Designing a nanobody against an Anaeromyxobacter CheW-like protein

The nanobody covers a mixed surface on its target, a CheW-like domain-containing protein from Anaeromyxobacter. One target loop presents a phenylalanine, another carries two arginines and an aspartate, and neighbouring strands and helices add both nonpolar and charged side chains.

Target sequence: MAEPASGPAERAPGAAPAAARHVVFRAGGERFALPLEAVREVVVPQPPYARVPRAPAAVRGAMNLRGRVVAVVELAPLVGLPPDALGPGQGHLLVLDRDRRGLGVWVASVLGVEPLAPPREGAFEPGRLDRGVAEVRGAAVTVLDADVLEARAAALFRSA

Starting nanobody: QVQLQESGGGLVQAGGSLRLSCAASGYTSSISAMGWYRQAPGKEREFVAAIYTYGYTNYADSVKGRFTISRDNAKNTVYLQMNSLKPEDTAVYYCAAMDRDDPNKLYWGQGTQVTVSS

Here is the predicted structure of the unmutated complex.
């Protein structure tokens, strides 16, 4: 259910949810979105990265973000796409540091913040990463489940 | 390690309403999404509704417009408001919670019976 918005449009209970703000970005040649509230901040990656021993290839390493260690994990492999062909300081890092877990997801580019209509409904399944497809200015955008994304990224450090 | 307890089930006439509750206890910091499934006699368990951390909700087509899921994060409790109940909604309703660290793992409650009479 959409959260109440403050302002002149006082809402009756049960009104249709307003379009929620999403960070729209590219990875692996495709467009994706995450709820704005899921992204703590967007930063430019700052190489060189400290190596994380025994981490899978998708883990680029770790960087210092204002005194906190943040893992740098490529998004494209997490969604089943080939890695982006970017230099270490290119692209953007989406920090998903809810609960201060130190996780950054590296993407090719951030396209902006857009209001999105609720994504088309997909079947609810445990572990399903996509929440559905939305349209932004005529282009399809896959909306990702931020909790599942964060869990998949974190699992790279547990399962090795 | 996480326990889920459903309540609010019962017998209701068609067209009536019920509100189910599911309280989580134990290691609740490992819970991300919560939801409801149901199983009628002789049928497979089917998805009903889910609510995710950032407020997304999802409903089975058969319940859209009649059921509303909500969550009180402070109490680690999810609710299912069921309106305009039909006999085909008769089932055991199970609460489910998704593990934050292994989202392929669900915790399950013991279930609560909902019976809708004609």
């Amino acid at each position: 259910m959409a959260e109440p918005a403050s302002g002149p449009a006082e809402r009756a209970p049960g009104a249709a949810p307003a379009a929620a703000r999403h960070v729209v970005f590219r990875a692996g040649g495709e467009r994706f979105a995450l709820p704005l509230e899921a992204v703590r901040e967007v930063v430019v990656p700052q190489p060189p990265y400290a190596r994380v021993p025994r981490a899978p290839a998708a883990v680029r390493g770790a960087m210092n973000l204002r005194g906190r260690v943040v893992a740098v994990v490529e998004l494209a492999p997490l969604v089943g796409l080939p890695p982006d062909a970017l230099g270490p300081g290119q692209g953007h890092l989406l920090v998903l540091d809810r609960d201060r877990r130190g996780l950054g997801v590296w993407v090719a580019s951030v396209l902006g913040v857009e209001p999105l209509a609720p994504p088309r409904e997909g079947a609810f399944e445990p572990g399903r990463l996509d929440r559905g497809v939305a349209e932004v200015r005529g282009a399809a955008v896959t909306v990702l489940d931020a909790d599942v994304l964060e869990a998949r990224a974190a699992a790279l450090f547990r399962s090795a | 390690q996480v326990q889920l307890q459903e309540s609010g089930g019962g017998l209701v006439q068609a067209g009536g309403s019920l509100r189910l509750s599911c309280a989580a206890s134990g290691y609740t910091s490992s819970i991300s999404a919560m939801g409801w499934y149901r199983q009628a006699p002789g049928k497979e368990r089917e998805f009903v509704a889910a609510i995710y951390t950032y407020g997304y909700t999802n409903y089975a087509d058969s319940v859209k417009g009649r059921f509303t899921i909500s969550r009180d994060n402070a109490k680690n409790t999810v609710y299912l408001q069921m309106n305009s109940l039909k006999p085909e909604d008769t089932a055991v309703y199970y609460c489910a919670a998704m593990d934050r660290d292994d989202p392929n793992k669900l915790y399950w409650g013991q279930g609560t019976q909902v019976t809708v009479s004609s």

Numbering runs sequentially along each chain and follows no antibody convention. All structures and binding effects here are computed, and only experiments could confirm them.

At the start, binder framework residues Tyr37 and Phe47 gather around target Phe124 with Ala50, Tyr52 and Met98. The binder's second recognition loop, CDR2, also covers target His22, Pro35 and Arg131, while CDR3 reaches the charged loop. Each variant is made from, and compared with, the best design so far, called the parent.

Proline in place of binder Ser32, with aspartate in place of Tyr59, gives a predicted gain. Pro32 in CDR1 rests against target Asp147 as serine did, Asp59 in CDR2 has no steady partner, and binder Met98 gains contact with target Asp147 and Val148. Proline may stiffen its loop, but neither substitution is isolated. Both carry forward.

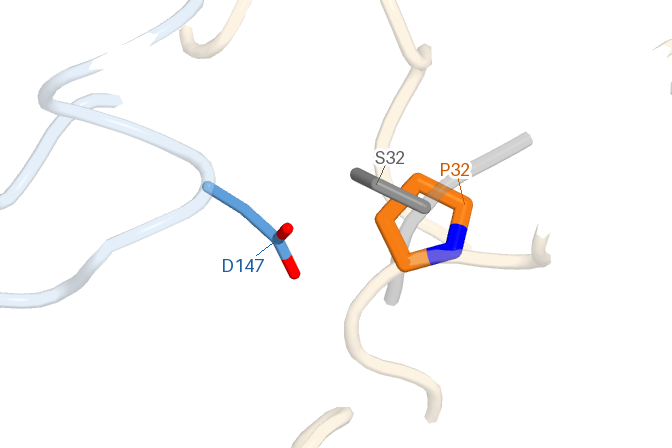
Proline (new, orange) in place of binder Ser32 (old, gray), with target Asp147 (blue). In every panel, a dashed line is a polar contact in that particular model; a bond that most other predictions lack is treated as absent in the text.

Serine in place of Asn104 in CDR3 scores above the parent and is kept. Both side chains only graze target Pro126 and Gly127, so the local contacts do not explain the gain.

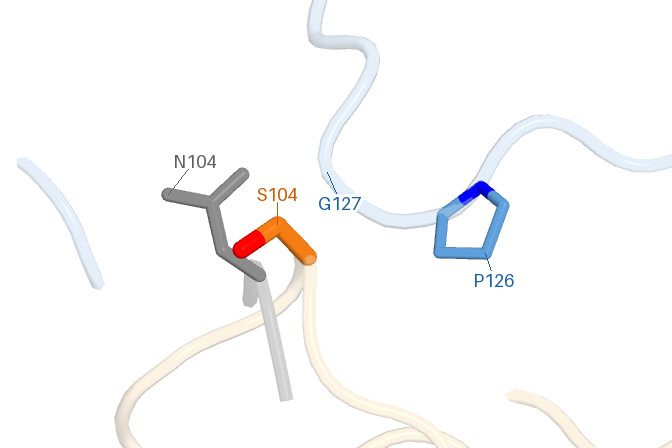
Serine in place of binder Asn104, with target Pro126 and Gly127.

Tyrosine in place of Thr53 in CDR2, with glutamine in place of Pro103 in CDR3, is expected to hurt. Tyr53 still lies against target Arg98 but lacks threonine's hydrogen bonds. Gln103 trades a backbone hydrogen bond with target Gly127 for a bond to the backbone of Asp147, and leaves Ala151. Either substitution could be responsible.

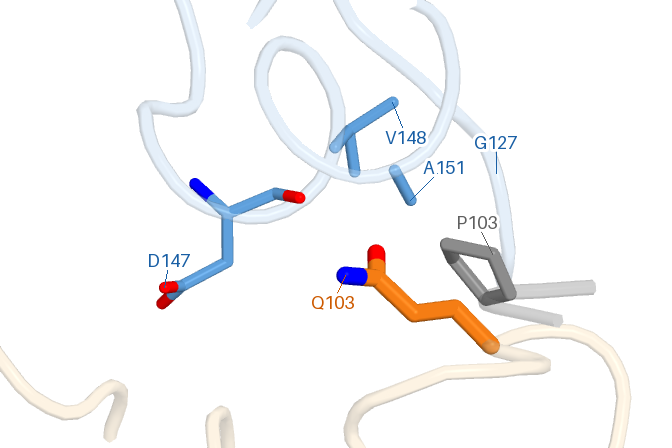
Glutamine in place of binder Pro103, with target Gly127, Asp147, Val148 and Ala151.

Arginine in place of binder Tyr52, with valine in place of Arg100, brings a large predicted loss. Arg52 gains a salt bridge to target Asp145 but puts positive charge beside Arg131. In CDR3, the short, neutral valine gives up salt bridges to target Asp99, Asp147 and Glu150. Both changes plausibly carry a cost.

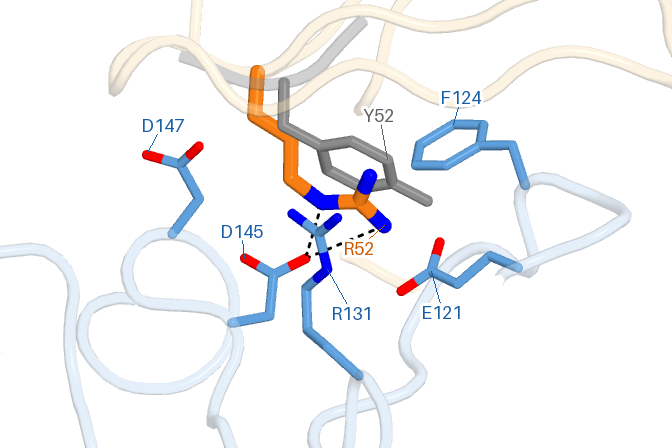
Arginine in place of binder Tyr52, with target Phe124, Arg131 and Asp145.

Phenylalanine in place of both Tyr56 in CDR2 and Asp101 in CDR3 scores far below the parent. This removes the hydroxyl available to bond with target His22 and the carboxylate paired with target Arg101. The variant cannot be placed reliably on the target, so its contacts are unknown.

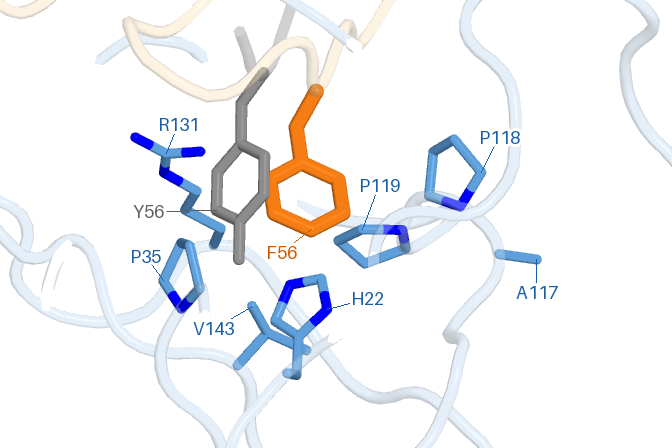
Phenylalanine in place of binder Tyr56, with target His22, Pro35, Pro118 and Arg131.

Phenylalanine in place of Thr53 and isoleucine in place of Thr57, both in CDR2, are together predicted to strengthen binding greatly. Phe53 gives up threonine's hydrogen bonds but lies against target Arg98, whose flat guanidinium group can suit an aromatic ring. Where Thr57 hardly met the target, Ile57 contacts its Arg120, which also forms a new salt bridge with binder Asp59. The credit cannot be divided, and both substitutions join the parent.

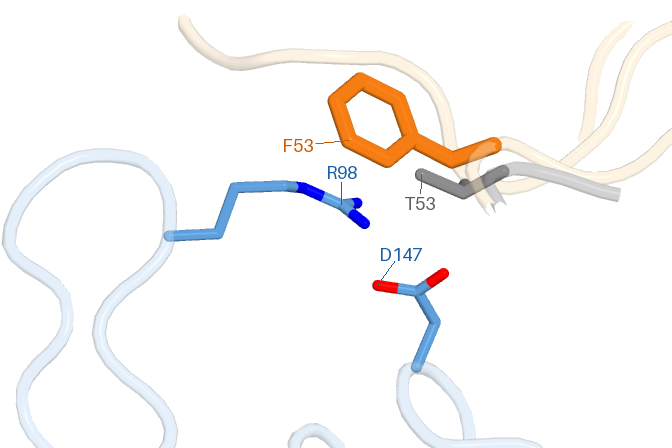
Phenylalanine in place of binder Thr53, with target Arg98 and Asp147.

Tryptophan in place of Ser29 in CDR1, with alanine in place of Arg100 in CDR3, is predicted to be strongly deleterious. Tryptophan keeps contact with target Asp99 and reaches Arg101, but alanine loses the salt bridges and a hydrogen bond to the backbone of target Arg98.

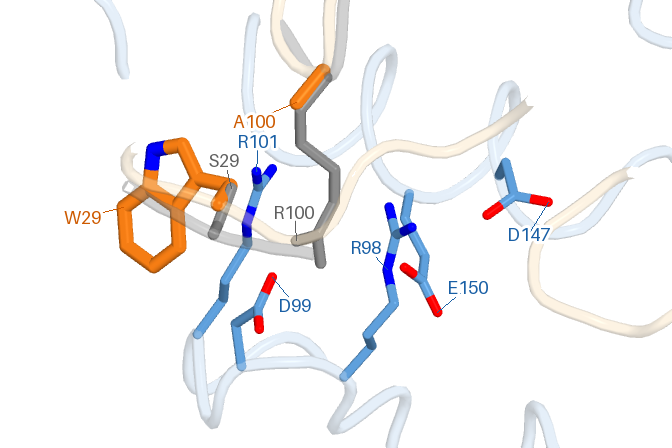
Alanine in place of binder Arg100 and tryptophan in place of Ser29, with target Arg98, Asp99, Arg101, Asp147 and Glu150.

Alanine in place of binder Arg100, on its own, scores below the parent. Alanine merely brushes target Ala151. Although arginine sits near the like charges of target Arg98 and Arg101, its reach to the surrounding acids appears to outweigh that repulsion. The milder loss here suggests that Trp29 adds a cost in the previous variant.

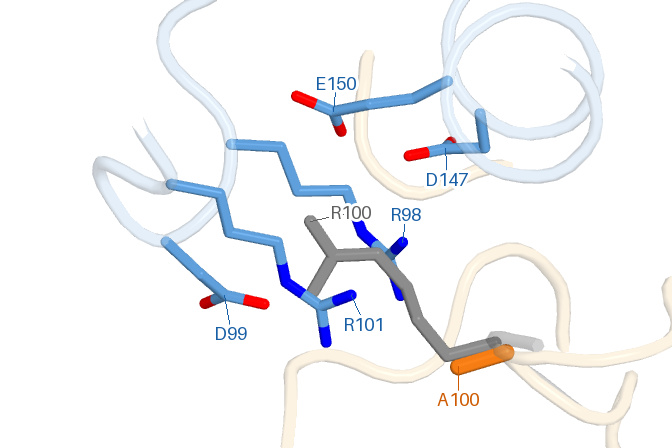
Alanine in place of binder Arg100, with target Arg98, Asp99, Arg101, Asp147 and Glu150.

Aspartate in place of Ser30 in CDR1, with phenylalanine in place of Pro103 in CDR3, is expected to hurt considerably. Ser30 hydrogen-bonds to both target Arg98 and Asp99, whereas aspartate pairs with the first and may repel the second. Phe103 still covers target Val148 and Ala151 but loses the backbone bond to Gly127.

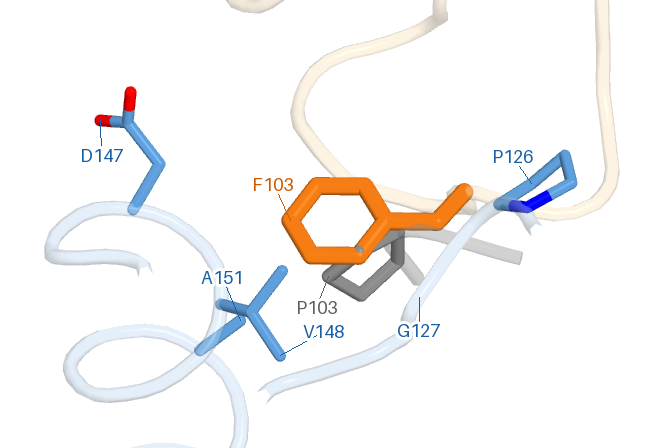
Phenylalanine in place of binder Pro103, with target Gly127, Val148 and Ala151.

Methionine in place of binder Phe53 is predicted to weaken binding. It still touches target Arg98, but neighbouring binder Tyr54 no longer packs there. A rigid ring may organize this patch better than a flexible chain.

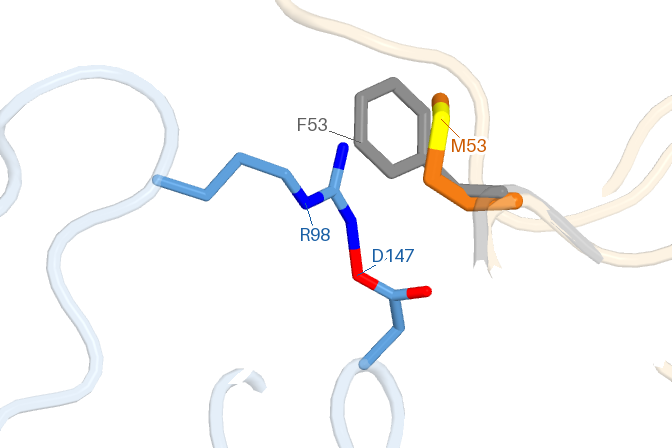
Methionine in place of binder Phe53, with target Arg98 and Asp147.

Alanine in place of Arg100 and tyrosine in place of Asp101, neighbours in CDR3, produce a large predicted loss. Tyrosine lies against target Arg101, Ala154 and Arg158, but this apparently cannot replace the salt bridges lost at both positions.

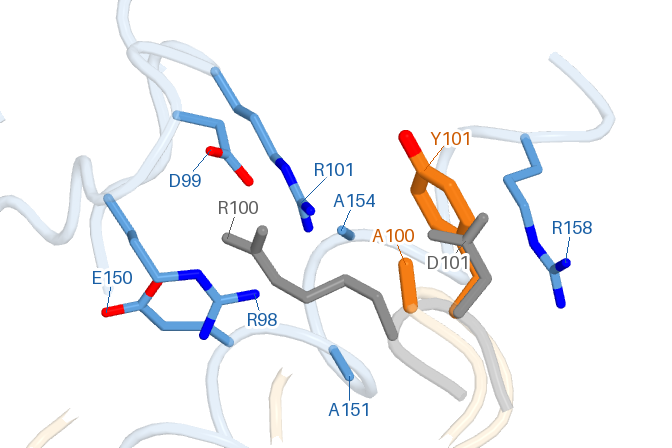
Alanine and tyrosine in place of binder Arg100 and Asp101, with target Asp99, Arg101, Glu150 and Arg158.

Tyrosine in place of Lys105 in CDR3 is predicted to be neutral, and the parent stays. Neither side chain holds a lasting contact with the target.

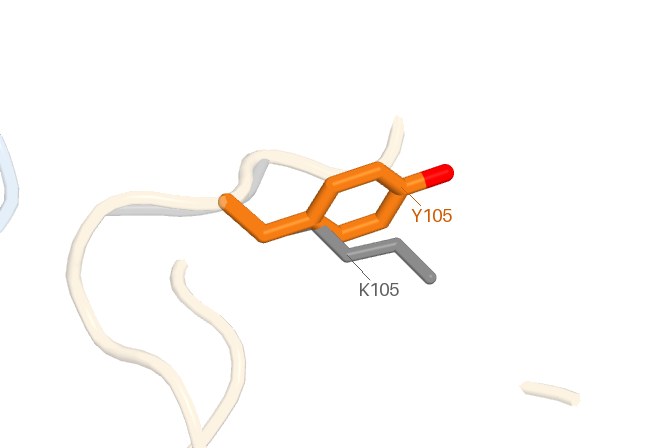
Tyrosine in place of binder Lys105, with no target residue near enough to draw.

Tryptophan in place of binder Ser29, with tyrosine in place of Asp101, scores far below the parent. Trp29 loses serine's contact with target Asp99, while Tyr101 forfeits the salt bridge to target Arg101 and only skims Ala151 and Arg158. Neither bulky ring finds a firm seat.

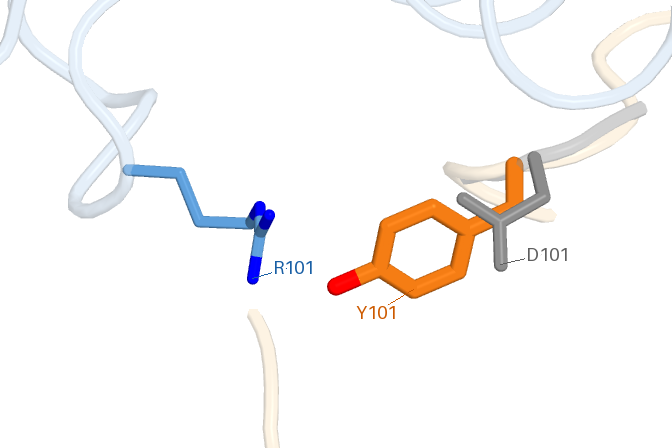
Tyrosine in place of binder Asp101, with target Arg101.

Leucine in place of binder Phe53, with asparagine in place of Arg100, is predicted to weaken binding sharply. The ring against target Arg98 and the charge that pairs with the target's acids both disappear. The modelled complex is too uncertain to show what replaces them.

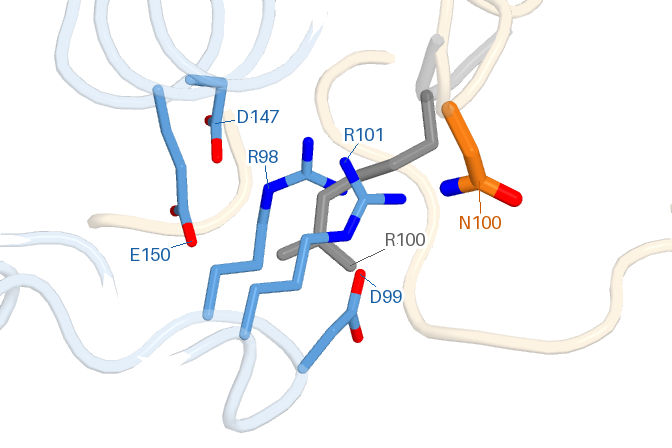
Asparagine in place of binder Arg100, with target Asp99, Asp147 and Glu150.

Alanine in place of Met98 in CDR3 is predicted to be beneficial and enters the parent. Methionine contacts target Phe124 and Pro126, whereas alanine scarcely reaches Pro126. Binder Phe47 now meets target Gly122 and Ala123, and binder Tyr52 hydrogen-bonds to target Arg131, though some other contacts lapse. Less bulk may let the target loop settle against the framework.

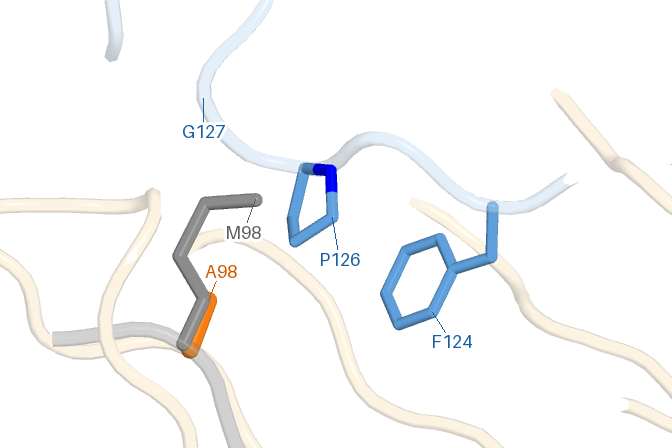
Alanine in place of binder Met98, with target Phe124, Pro126 and Gly127.

Tyrosine in place of binder Asp59, with threonine in place of Arg100, gives a large predicted loss. Tyr59 loses the salt bridge to target Arg120 and a backbone bond with Glu121, while Thr100 loses the bridges to target Asp99 and Glu150. The nanobody also shifts on the target, perhaps because two anchors go at once.

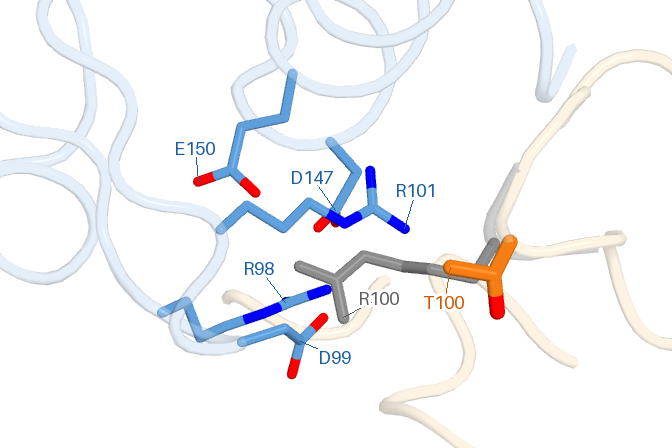
Threonine in place of binder Arg100, with target Arg98, Asp99, Arg101 and Glu150.

Serine in place of binder Asp101 is expected to hurt greatly. The salt bridge to target Arg101 gives way to glancing contacts with Ala151 and Arg158. Serine may be too short to reach the arginine.

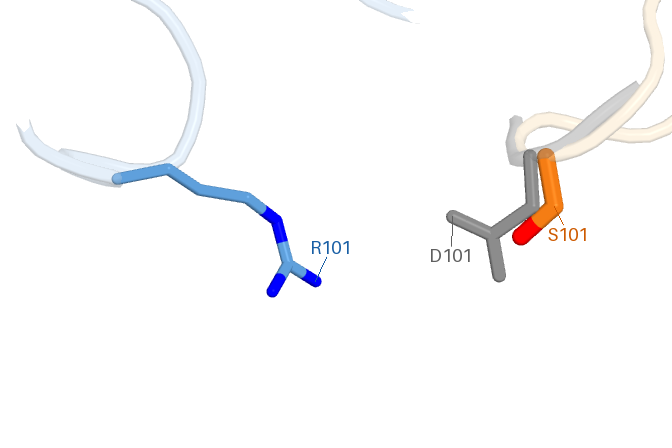
Serine in place of binder Asp101, with target Arg101.

Asparagine in place of binder Asp101 scores about level with the parent and is not adopted. A hydrogen bond to target Arg101 replaces the salt bridge. Set beside serine, this suggests that a polar link of suitable length matters more than the charge itself.

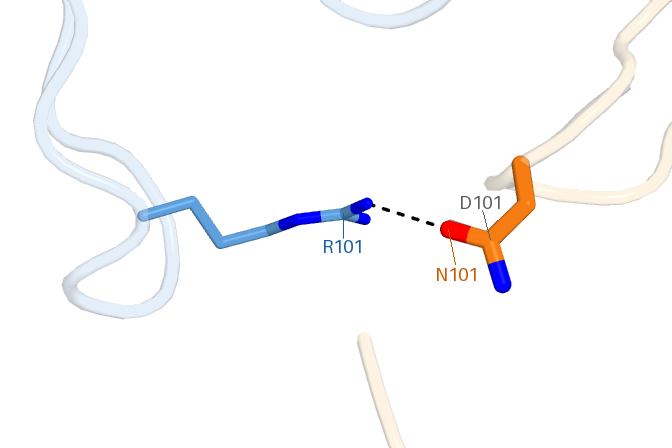
Asparagine in place of binder Asp101, with target Arg101.

The best design carries Pro32, Phe53, Ile57, Asp59, Ala98 and Ser104. It scores far above the start, and its interface is predicted with confidence.

Final nanobody: QVQLQESGGGLVQAGGSLRLSCAASGYTSSIPAMGWYRQAPGKEREFVAAIYFYGYINDADSVKGRFTISRDNAKNTVYLQMNSLKPEDTAVYYCAAADRDDPSKLYWGQGTQVTVSS

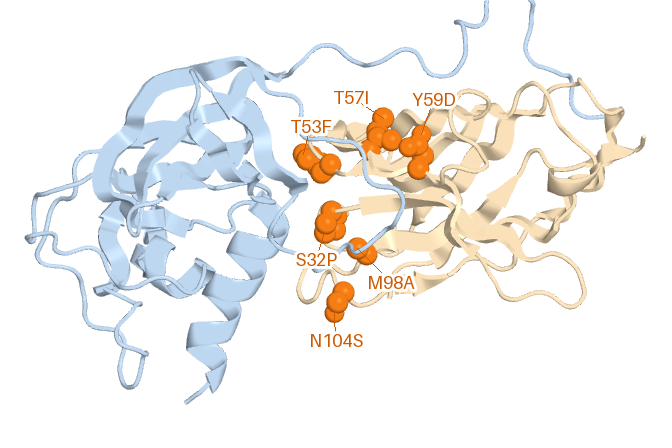
The final complex, with the target pale blue, the binder pale orange and side chains that differ from the start as orange spheres.

The predictions favor a binder that surrounds target Phe124 with aromatic Tyr37, Phe47 and Tyr52 and small Ala33 and Ala50, with alanine preferred to methionine at nearby position 98. Binder Tyr54 and Tyr56 cover the patch around target Pro35, though these aromatic residues are supported by their contacts and none is varied alone. Phenylalanine at binder position 53 suits target Arg98, while binder Ile57 and Asp59 offer target Arg120 a nonpolar surface and an opposite charge. Binder Pro103 covers target Val148 and Ala151.

At the target's charged loop, the predictions favor well-placed polar partners on the binder: a small, neutral hydrogen-bonding residue at 30, a long, positive arginine at 100, and aspartate or asparagine at 101. They argue against replacing Arg100 with a shorter neutral residue, shrinking position 101 to serine, or exchanging Phe53 for methionine. Bulky rings at 29 or 101 and replacements for Pro103 also look unfavorable, although that evidence comes only from paired substitutions.